Side chains at the interface of a minibinder and a LuxR family regulator

The target is a LuxR family transcriptional regulator from Actinomycetes, possibly a single domain of it: MFGPRPTSILADSYLYSGRNDPGYDAFRDRVERLPNHLRATFDLLIQALPNKTIAKRLGLSEATVRSYISEIFAALGYTNRGELTITAIKAGY

The starting design is a minibinder of 90 residues: SGERRAALKTLVERMSGKVDYYVRKKRFAMALYNTSLAASVAADMNDSKGIKALYRKLQAARRREPNEDHRDALQEILDFIQEKHGKYLQ

Co-folded model of the target and the binder:
């Protein structure tokens, strides 16, 4: 009898630990409750686009984009842009 | 064990290759995601050389990048490594 390859088991450990966590259900719920103007910014933010690019695509000032990102952080409970982006990917965004 | 460490090293190398791929494709969110995975595995192995190598590779990619927005995206990945794994960078 042969078990899974060690690399496959270890890869699942790192990838899987976030995917099946019930906390991603709560995260998705909070994202889906974002007001439309924040959601538009969130969708670009999680592509790791700079604020200048987000502002250009949405027709907003960079100051407005910074304000919206601050509101998104507060609503989702984040302070780190990279961690928010990683969580969004794991949650299926 | 030696087998476990070899498997983890292979996993880091695979994820590091995906970082290179996604940087080349200008898919910086996926590059960040794979960087996070590679760095987390390397940190679990206490492999500071692996984390430094990943960081230096991304620095070099940023230096070569002609597009300002793409350089900024690469800088966000570098900042993430520094914030989460900075003790390995010295």
């Amino acid at each position: 009898m042969f078990g899974p390859r060690p690399t496959s088991i270890l890869a699942d450990s790192y990838l899987y630990s976030g995917r099946n966590d019930p906390g991603y259900d709560a995260f998705r719920d909070r994202v889906e409750r974002l007001p439309n103007h924040l959601r538009a910014t969130f969708d670009l933010l999680i592509q790791a686009l700079p604020n200048k690019t987000i502002a250009k695509r949405l027709g907003l000032s960079e100051a407005t984009v910074r304000s919206y990102i601050s509101e998104i952080f507060a609503a989702l409970g984040y302070t780190n842009r990279g961690e928010l982006t990683i969580t969004a990917i794991k949650a299926g965004y | 064990s030696g087998e476990r460490r070899a498997a983890l090293k292979t996993l880091v190398e695979r994820m590091s290759g995906k970082v290179d791929y996604y940087v080349r494709k200008k898919r910086f969110a996926m590059a960040l995601y794979n960087t996070s995975l590679a760095a987390s595995v390397a940190a679990d192995m206490n492999d500071s050389k692996g984390i430094k190598a990943l960081y230096r590779k991304l620095q070099a990619a940023r230096r070569r990048e002609p597009n300002e927005d793409h350089r900024d995206a690469l800088q966000e990945i570098l900042d993430f490594i520094q914030e989460k794994h900075g003790k390995y960078l010295q």

The site is mostly helical. One stretch of the target offers the largely nonpolar L10, A11, Y14 and L15. Another runs from I46 to T53 and includes the positively charged K52. A third, from T79 to K90, sets hydrophobic I86 and I89 among polar and charged neighbours.

In the starting design, binder helix 1 lies along the first stretch. Helix 2 reaches target Y14, Q47 and the surface around I86, while helix 4 meets target K52, T53 and the residues from N80 to I86. Every structure and binding effect described here is computed, and none is measured. Each round makes a substitution in the working design, the best variant so far, and is judged against it.

Round 1 tests E68→R in binder helix 4, and predicted affinity falls. The glutamate forms a salt bridge with target K52, whereas the arginine variant cannot be placed reliably on the target. A likely reason is that reversing the charge turns an attraction to the lysine into a repulsion. E68 stays.

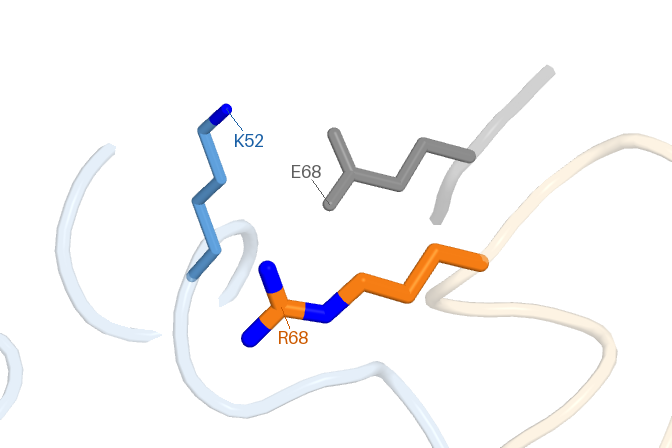
Binder E68→R beside target K52, with the old side chain in gray, the new one in orange and the target residue in blue. Here and below, any dashes link polar atoms that lie close in one sampled model; the text counts only contacts that most of the models share.

Round 2 moves one position along with D69→Y, and predicted affinity falls sharply. The aspartate hydrogen-bonds to target T53. With tyrosine, no trustworthy bound arrangement emerges, so there are no new contacts to inspect. The large ring may not fit here, although this round alone cannot separate added bulk from the loss of the aspartate. The substitution is dropped.

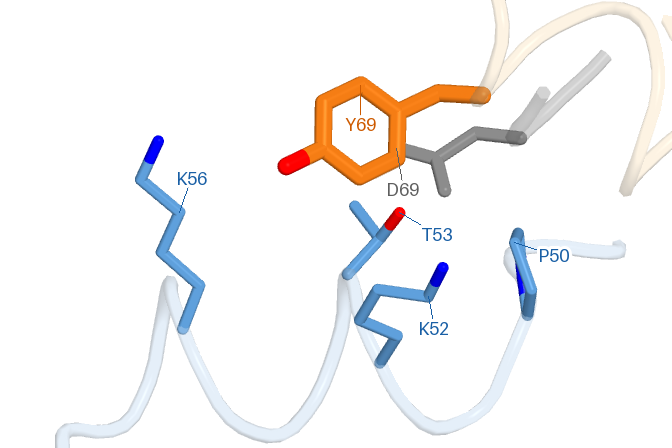
Binder D69→Y with target P50, K52, T53 and K56.

With S40→R in round 3, predicted affinity is about the same. This helix 2 serine only grazes target Y14, while arginine lies against that residue and hydrogen-bonds to its backbone. The cost of ordering a long, flexible side chain may cancel what the new contacts offer. The working design keeps S40.

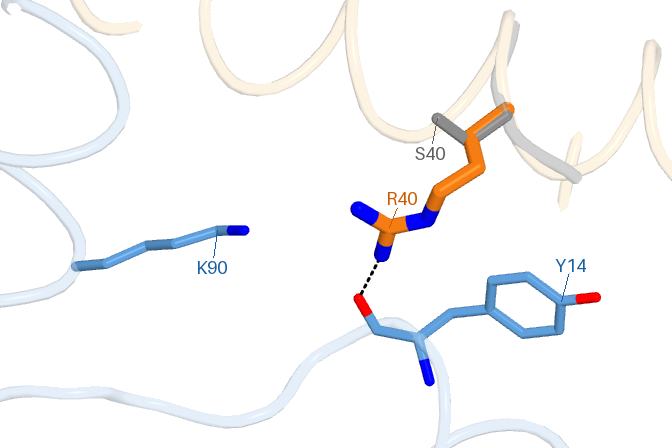
Binder S40→R with target Y14 and K90.

Round 4, R4→M in helix 1, leaves predicted affinity essentially unchanged. Arginine rests against target L10, and methionine rests against target P6 instead. Elsewhere, binder L37 gains contact with target Y14. The rearranged packing seems to be an even trade, and R4 is retained.

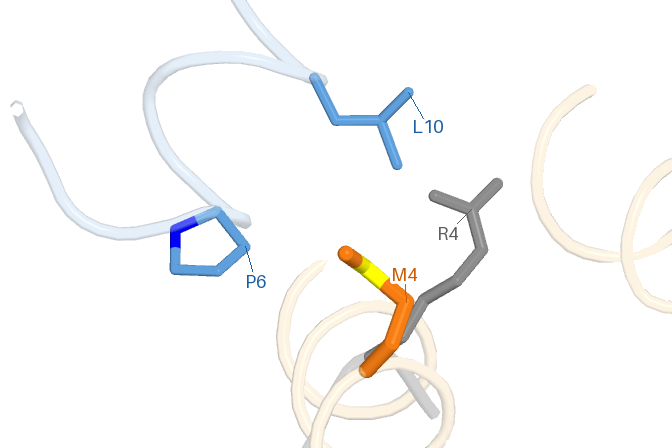
Binder R4→M with target P6 and L10.

In round 5 the substitution is F80→D, and the fall in predicted affinity is large. From helix 4, the phenylalanine covers target G82 and I86, but the aspartate variant has no dependable modelled position. Glycine lacks a side chain, so a ring can sit close against the helix there. Aspartate probably leaves that space unfilled while bringing a charge to a nonpolar patch. F80 stays.

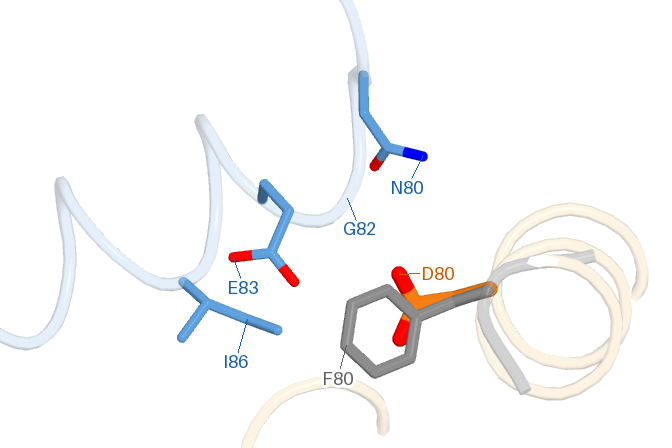
Binder F80→D with target N80, G82, E83 and I86.

Round 6 makes V41→I in helix 2, and predicted affinity holds steady. Both side chains are branched and hydrophobic, and both sit against target Y14. Valine apparently supplies the useful contact already, leaving little for an extra carbon to add. The substitution is not carried forward.

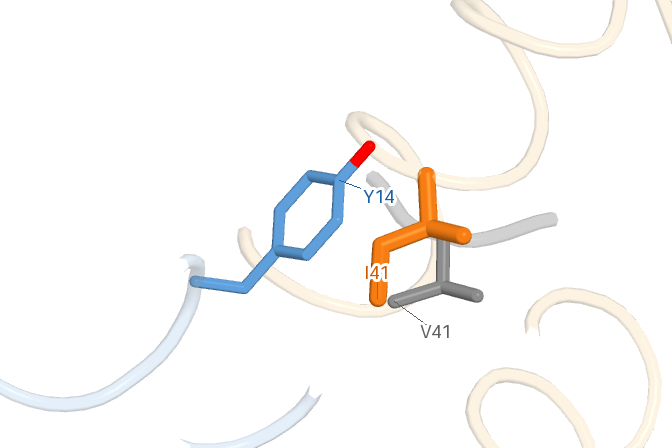
Binder V41→I with target Y14.

Round 7 tries E83→F in binder helix 4, and predicted affinity rises. The glutamate hydrogen-bonds to target N80, while phenylalanine lies against both N80 and the target's own E83. Packing is lost between binder D72 and target P50, and between binder K84 and target E83. The gain may come from the ring's broad surface, from removing a negative charge near a target glutamate, or from both. F83 enters the working design.

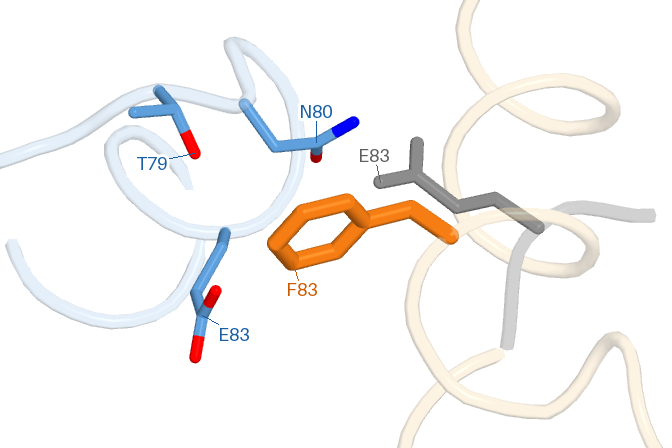
Binder E83→F with target T79, N80 and E83.

After L32→V in round 8, predicted affinity falls. In the working design, this helix 2 leucine spans target G82, T85 and I86. Valine still meets T85 and I86 but no longer reaches G82. Since both residues are hydrophobic, the difference probably lies in length and shape. L32 is kept.

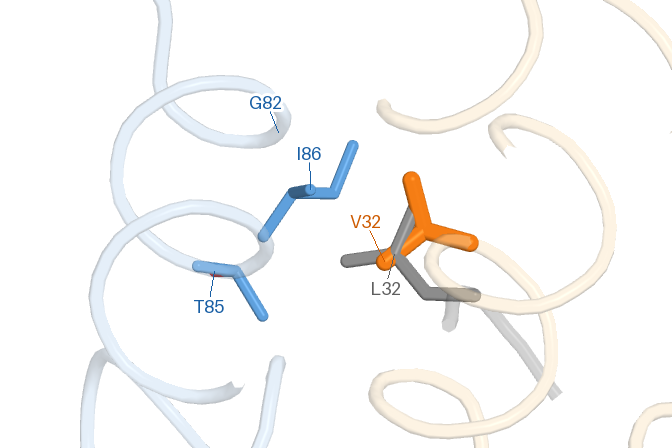
Binder L32→V with target G82, T85 and I86.

Round 9 introduces M15→W in helix 1 and brings a rise in predicted affinity. Methionine makes no lasting contact with the target, whereas tryptophan settles against target A11, Y14 and L15. Binder L11 also picks up contact with target T7. The large, rigid indole plausibly buries nonpolar surface that methionine leaves uncovered. The working design now carries M15→W + E83→F.

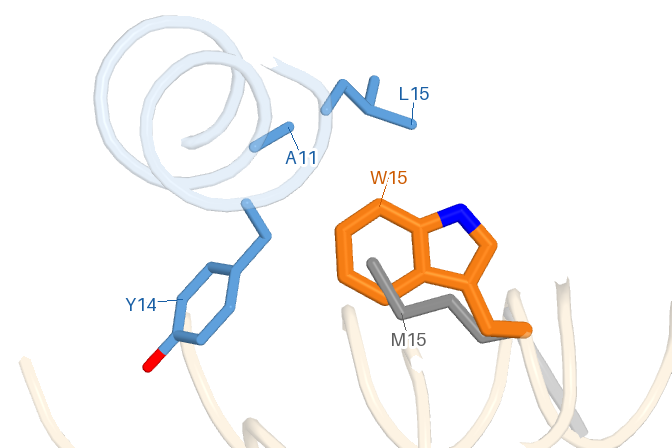
Binder M15→W with target A11, Y14 and L15.

For S36→F in round 10, predicted affinity is much as before. The helix 2 serine already touches target I86, and phenylalanine keeps that contact while extending to target K90. The extra reach brings no evident benefit, perhaps because a mobile lysine makes a poor seat for a ring. S36 remains.

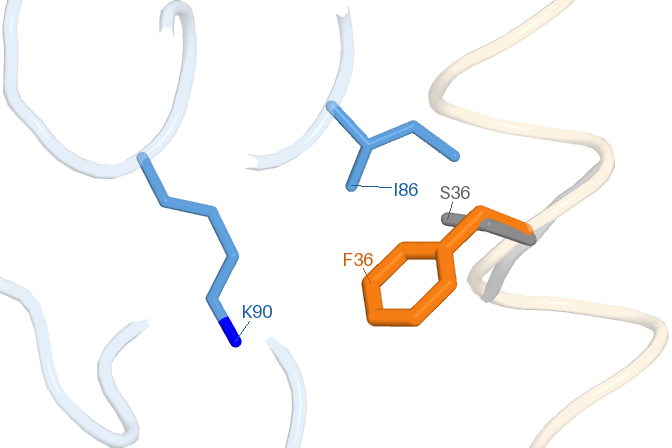
Binder S36→F with target I86 and K90.

Round 11 makes E76→I in helix 4, and predicted affinity rises. The glutamate forms a salt bridge with target R81 in the starting design, but in the working design it merely leans on that residue. Isoleucine also lies against R81, and a salt bridge between binder D69 and target K52 disappears. These contacts do not explain the gain by themselves. One possibility is that an aliphatic side chain better suits the hydrocarbon stem of the arginine. I76 joins W15 and F83 in the working design.

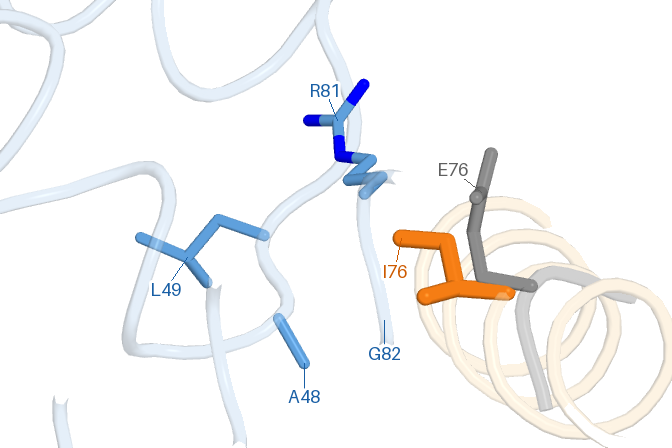
Binder E76→I with target A48, L49, R81 and G82.

In round 12, E3→I has no clear effect on predicted affinity. Near the beginning of helix 1, the glutamate rests on target P4. Isoleucine only brushes target P6, which binder A7 now contacts as well. Making this position hydrophobic seems to shift the contact without burying much more surface, and E3 stays.

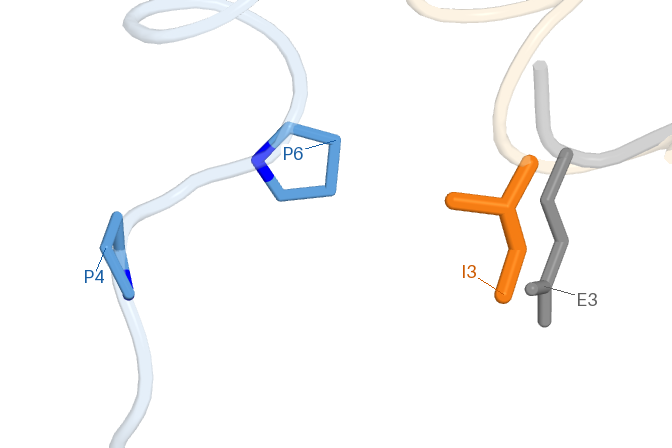
Binder E3→I with target P4 and P6.

Round 13 tests R4→K, and predicted affinity stays level. In the current working design the arginine makes only glancing contact with target L10, and lysine sits more fully against it with the same charge. As methionine is also neutral here, this helix 1 position appears fairly indifferent among long, flexible side chains. R4 is left in place.

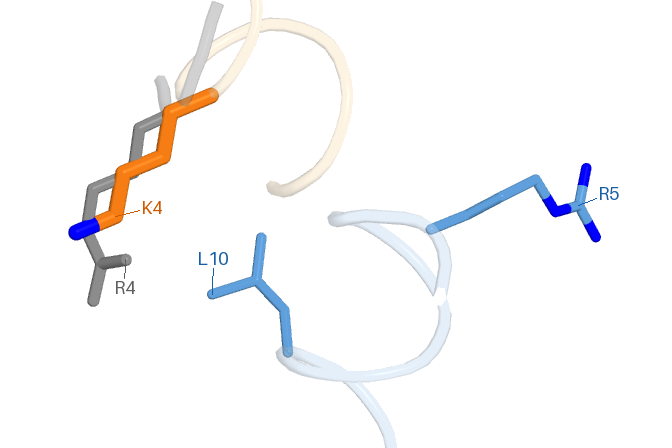
Binder R4→K with target R5 and L10.

Round 14 is S36→D, with predicted affinity about unchanged. Aspartate preserves the serine's contact with target I86 and adds a salt bridge to target K90, but the bridge between binder K84 and target E83 is lost. One ion pair may offset the other. Serine, phenylalanine and aspartate all fare alike, which suggests a tolerant position, and the working design keeps serine.

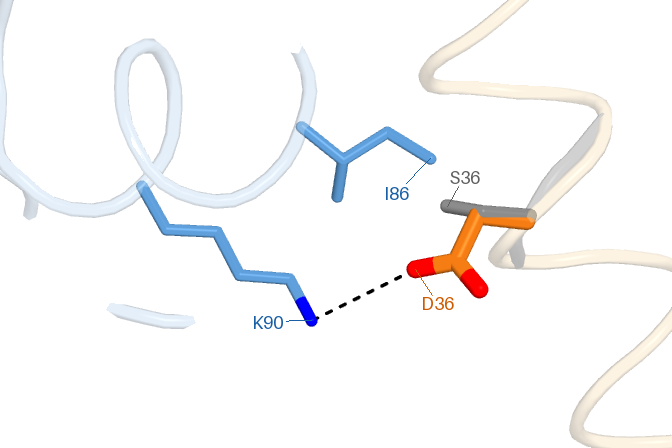
Binder S36→D with target I86 and K90.

With I76→H in round 15, predicted affinity falls. Histidine touches target R81 as isoleucine does, while binder D69 loses its hydrogen bond to target T53, a loss that need not be the cause. Isoleucine outranks both glutamate and histidine, so the simplest inference is that this spot prefers a nonpolar side chain to a polar one. I76 is retained.

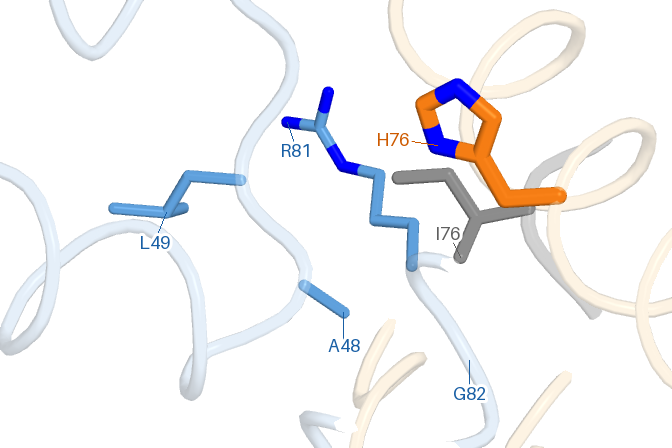
Binder I76→H with target A48, L49, R81 and G82.

Round 16 applies R14→E to binder helix 1, and predicted affinity shows no real change. Arginine just skims target T7, and glutamate has no persistent partner on the target. Reversing a charge presumably matters little where the side chain is so lightly engaged. The substitution is set aside.

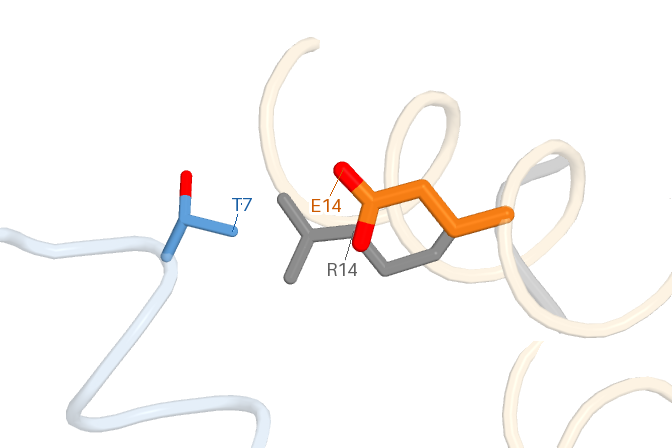
Binder R14→E with target T7.

In round 17, F28→L leaves predicted affinity about where it is. From helix 2, both phenylalanine and leucine make only marginal contact with target A48. The ring appears to contribute little to the interface here, unlike that of binder F80. The working design continues with F28.

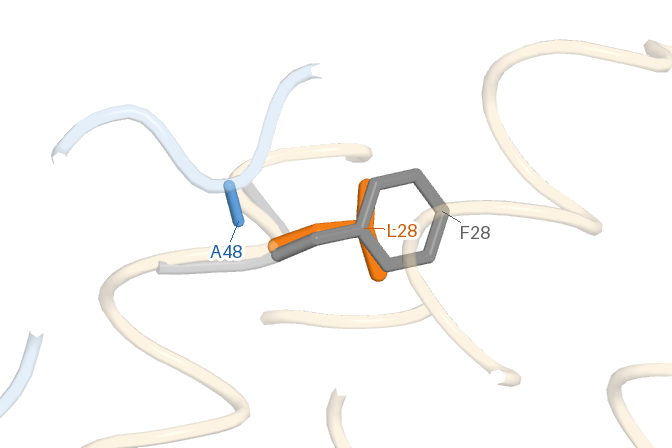
Binder F28→L with target A48.

Round 18 tries D69→V in helix 4, and predicted affinity is essentially the same. Aspartate lies against target P50 and hydrogen-bonds to target T53, while valine keeps only the P50 contact. The hydrogen bond therefore looks dispensable, which makes it a weak explanation for round 15. It also points to bulk as the trouble with tyrosine in round 2, although that comparison involves an earlier working design. D69 stays.

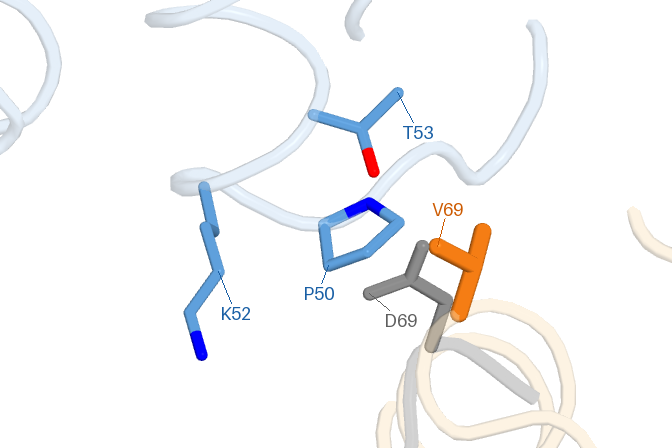
Binder D69→V with target P50, K52 and T53.

The best design overall carries M15→W + E76→I + E83→F. Its predicted affinity is far higher than that of the starting design, and its interface is modelled with confidence.

Its sequence is: SGERRAALKTLVERWSGKVDYYVRKKRFAMALYNTSLAASVAADMNDSKGIKALYRKLQAARRREPNEDHRDALQIILDFIQFKHGKYLQ

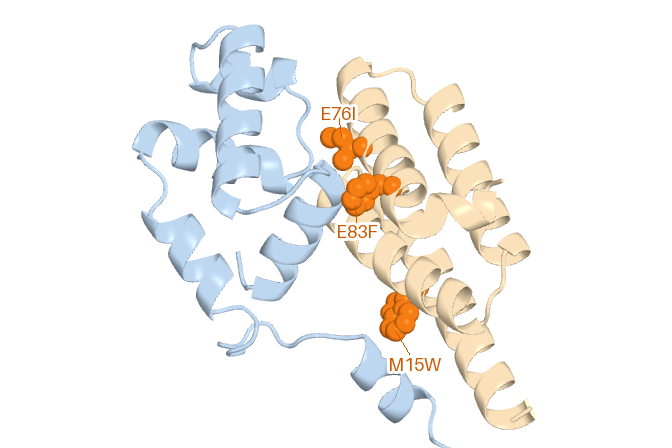
The whole final complex, with the target in pale blue, the binder in pale orange and the side chains from M15→W + E76→I + E83→F as orange spheres.

Against this target, the predictions favor well-fitted nonpolar side chains in two areas. On helix 1, they favor a large aromatic at binder position 15, where tryptophan covers target A11, Y14 and L15. Around target N80 to I86, they favor phenylalanine at binder position 83 against target N80 and E83, and isoleucine at binder position 76 against target R81. The patch at target G82 and I86 is best served, among the variants tried, by the ring of binder F80 and the reach of binder L32. The charge with the clearest support is the negative one at binder position 68, opposite target K52.

Binder positions 3, 4, 14, 28, 36, 40 and 41 tolerate the substitutions tried, and an added hydrogen bond or salt bridge there does not raise predicted affinity. Other contacts, such as binder D44 with target Y14 and binder Y33 with target I89 and K90, persist but remain untested. At binder position 69, the predictions favor a compact side chain, either aspartate or valine, over a bulky tyrosine. They also argue against giving the binder a positive charge at 68, an acid in place of the ring at 80, a shorter side chain at 32 or a polar one at 76.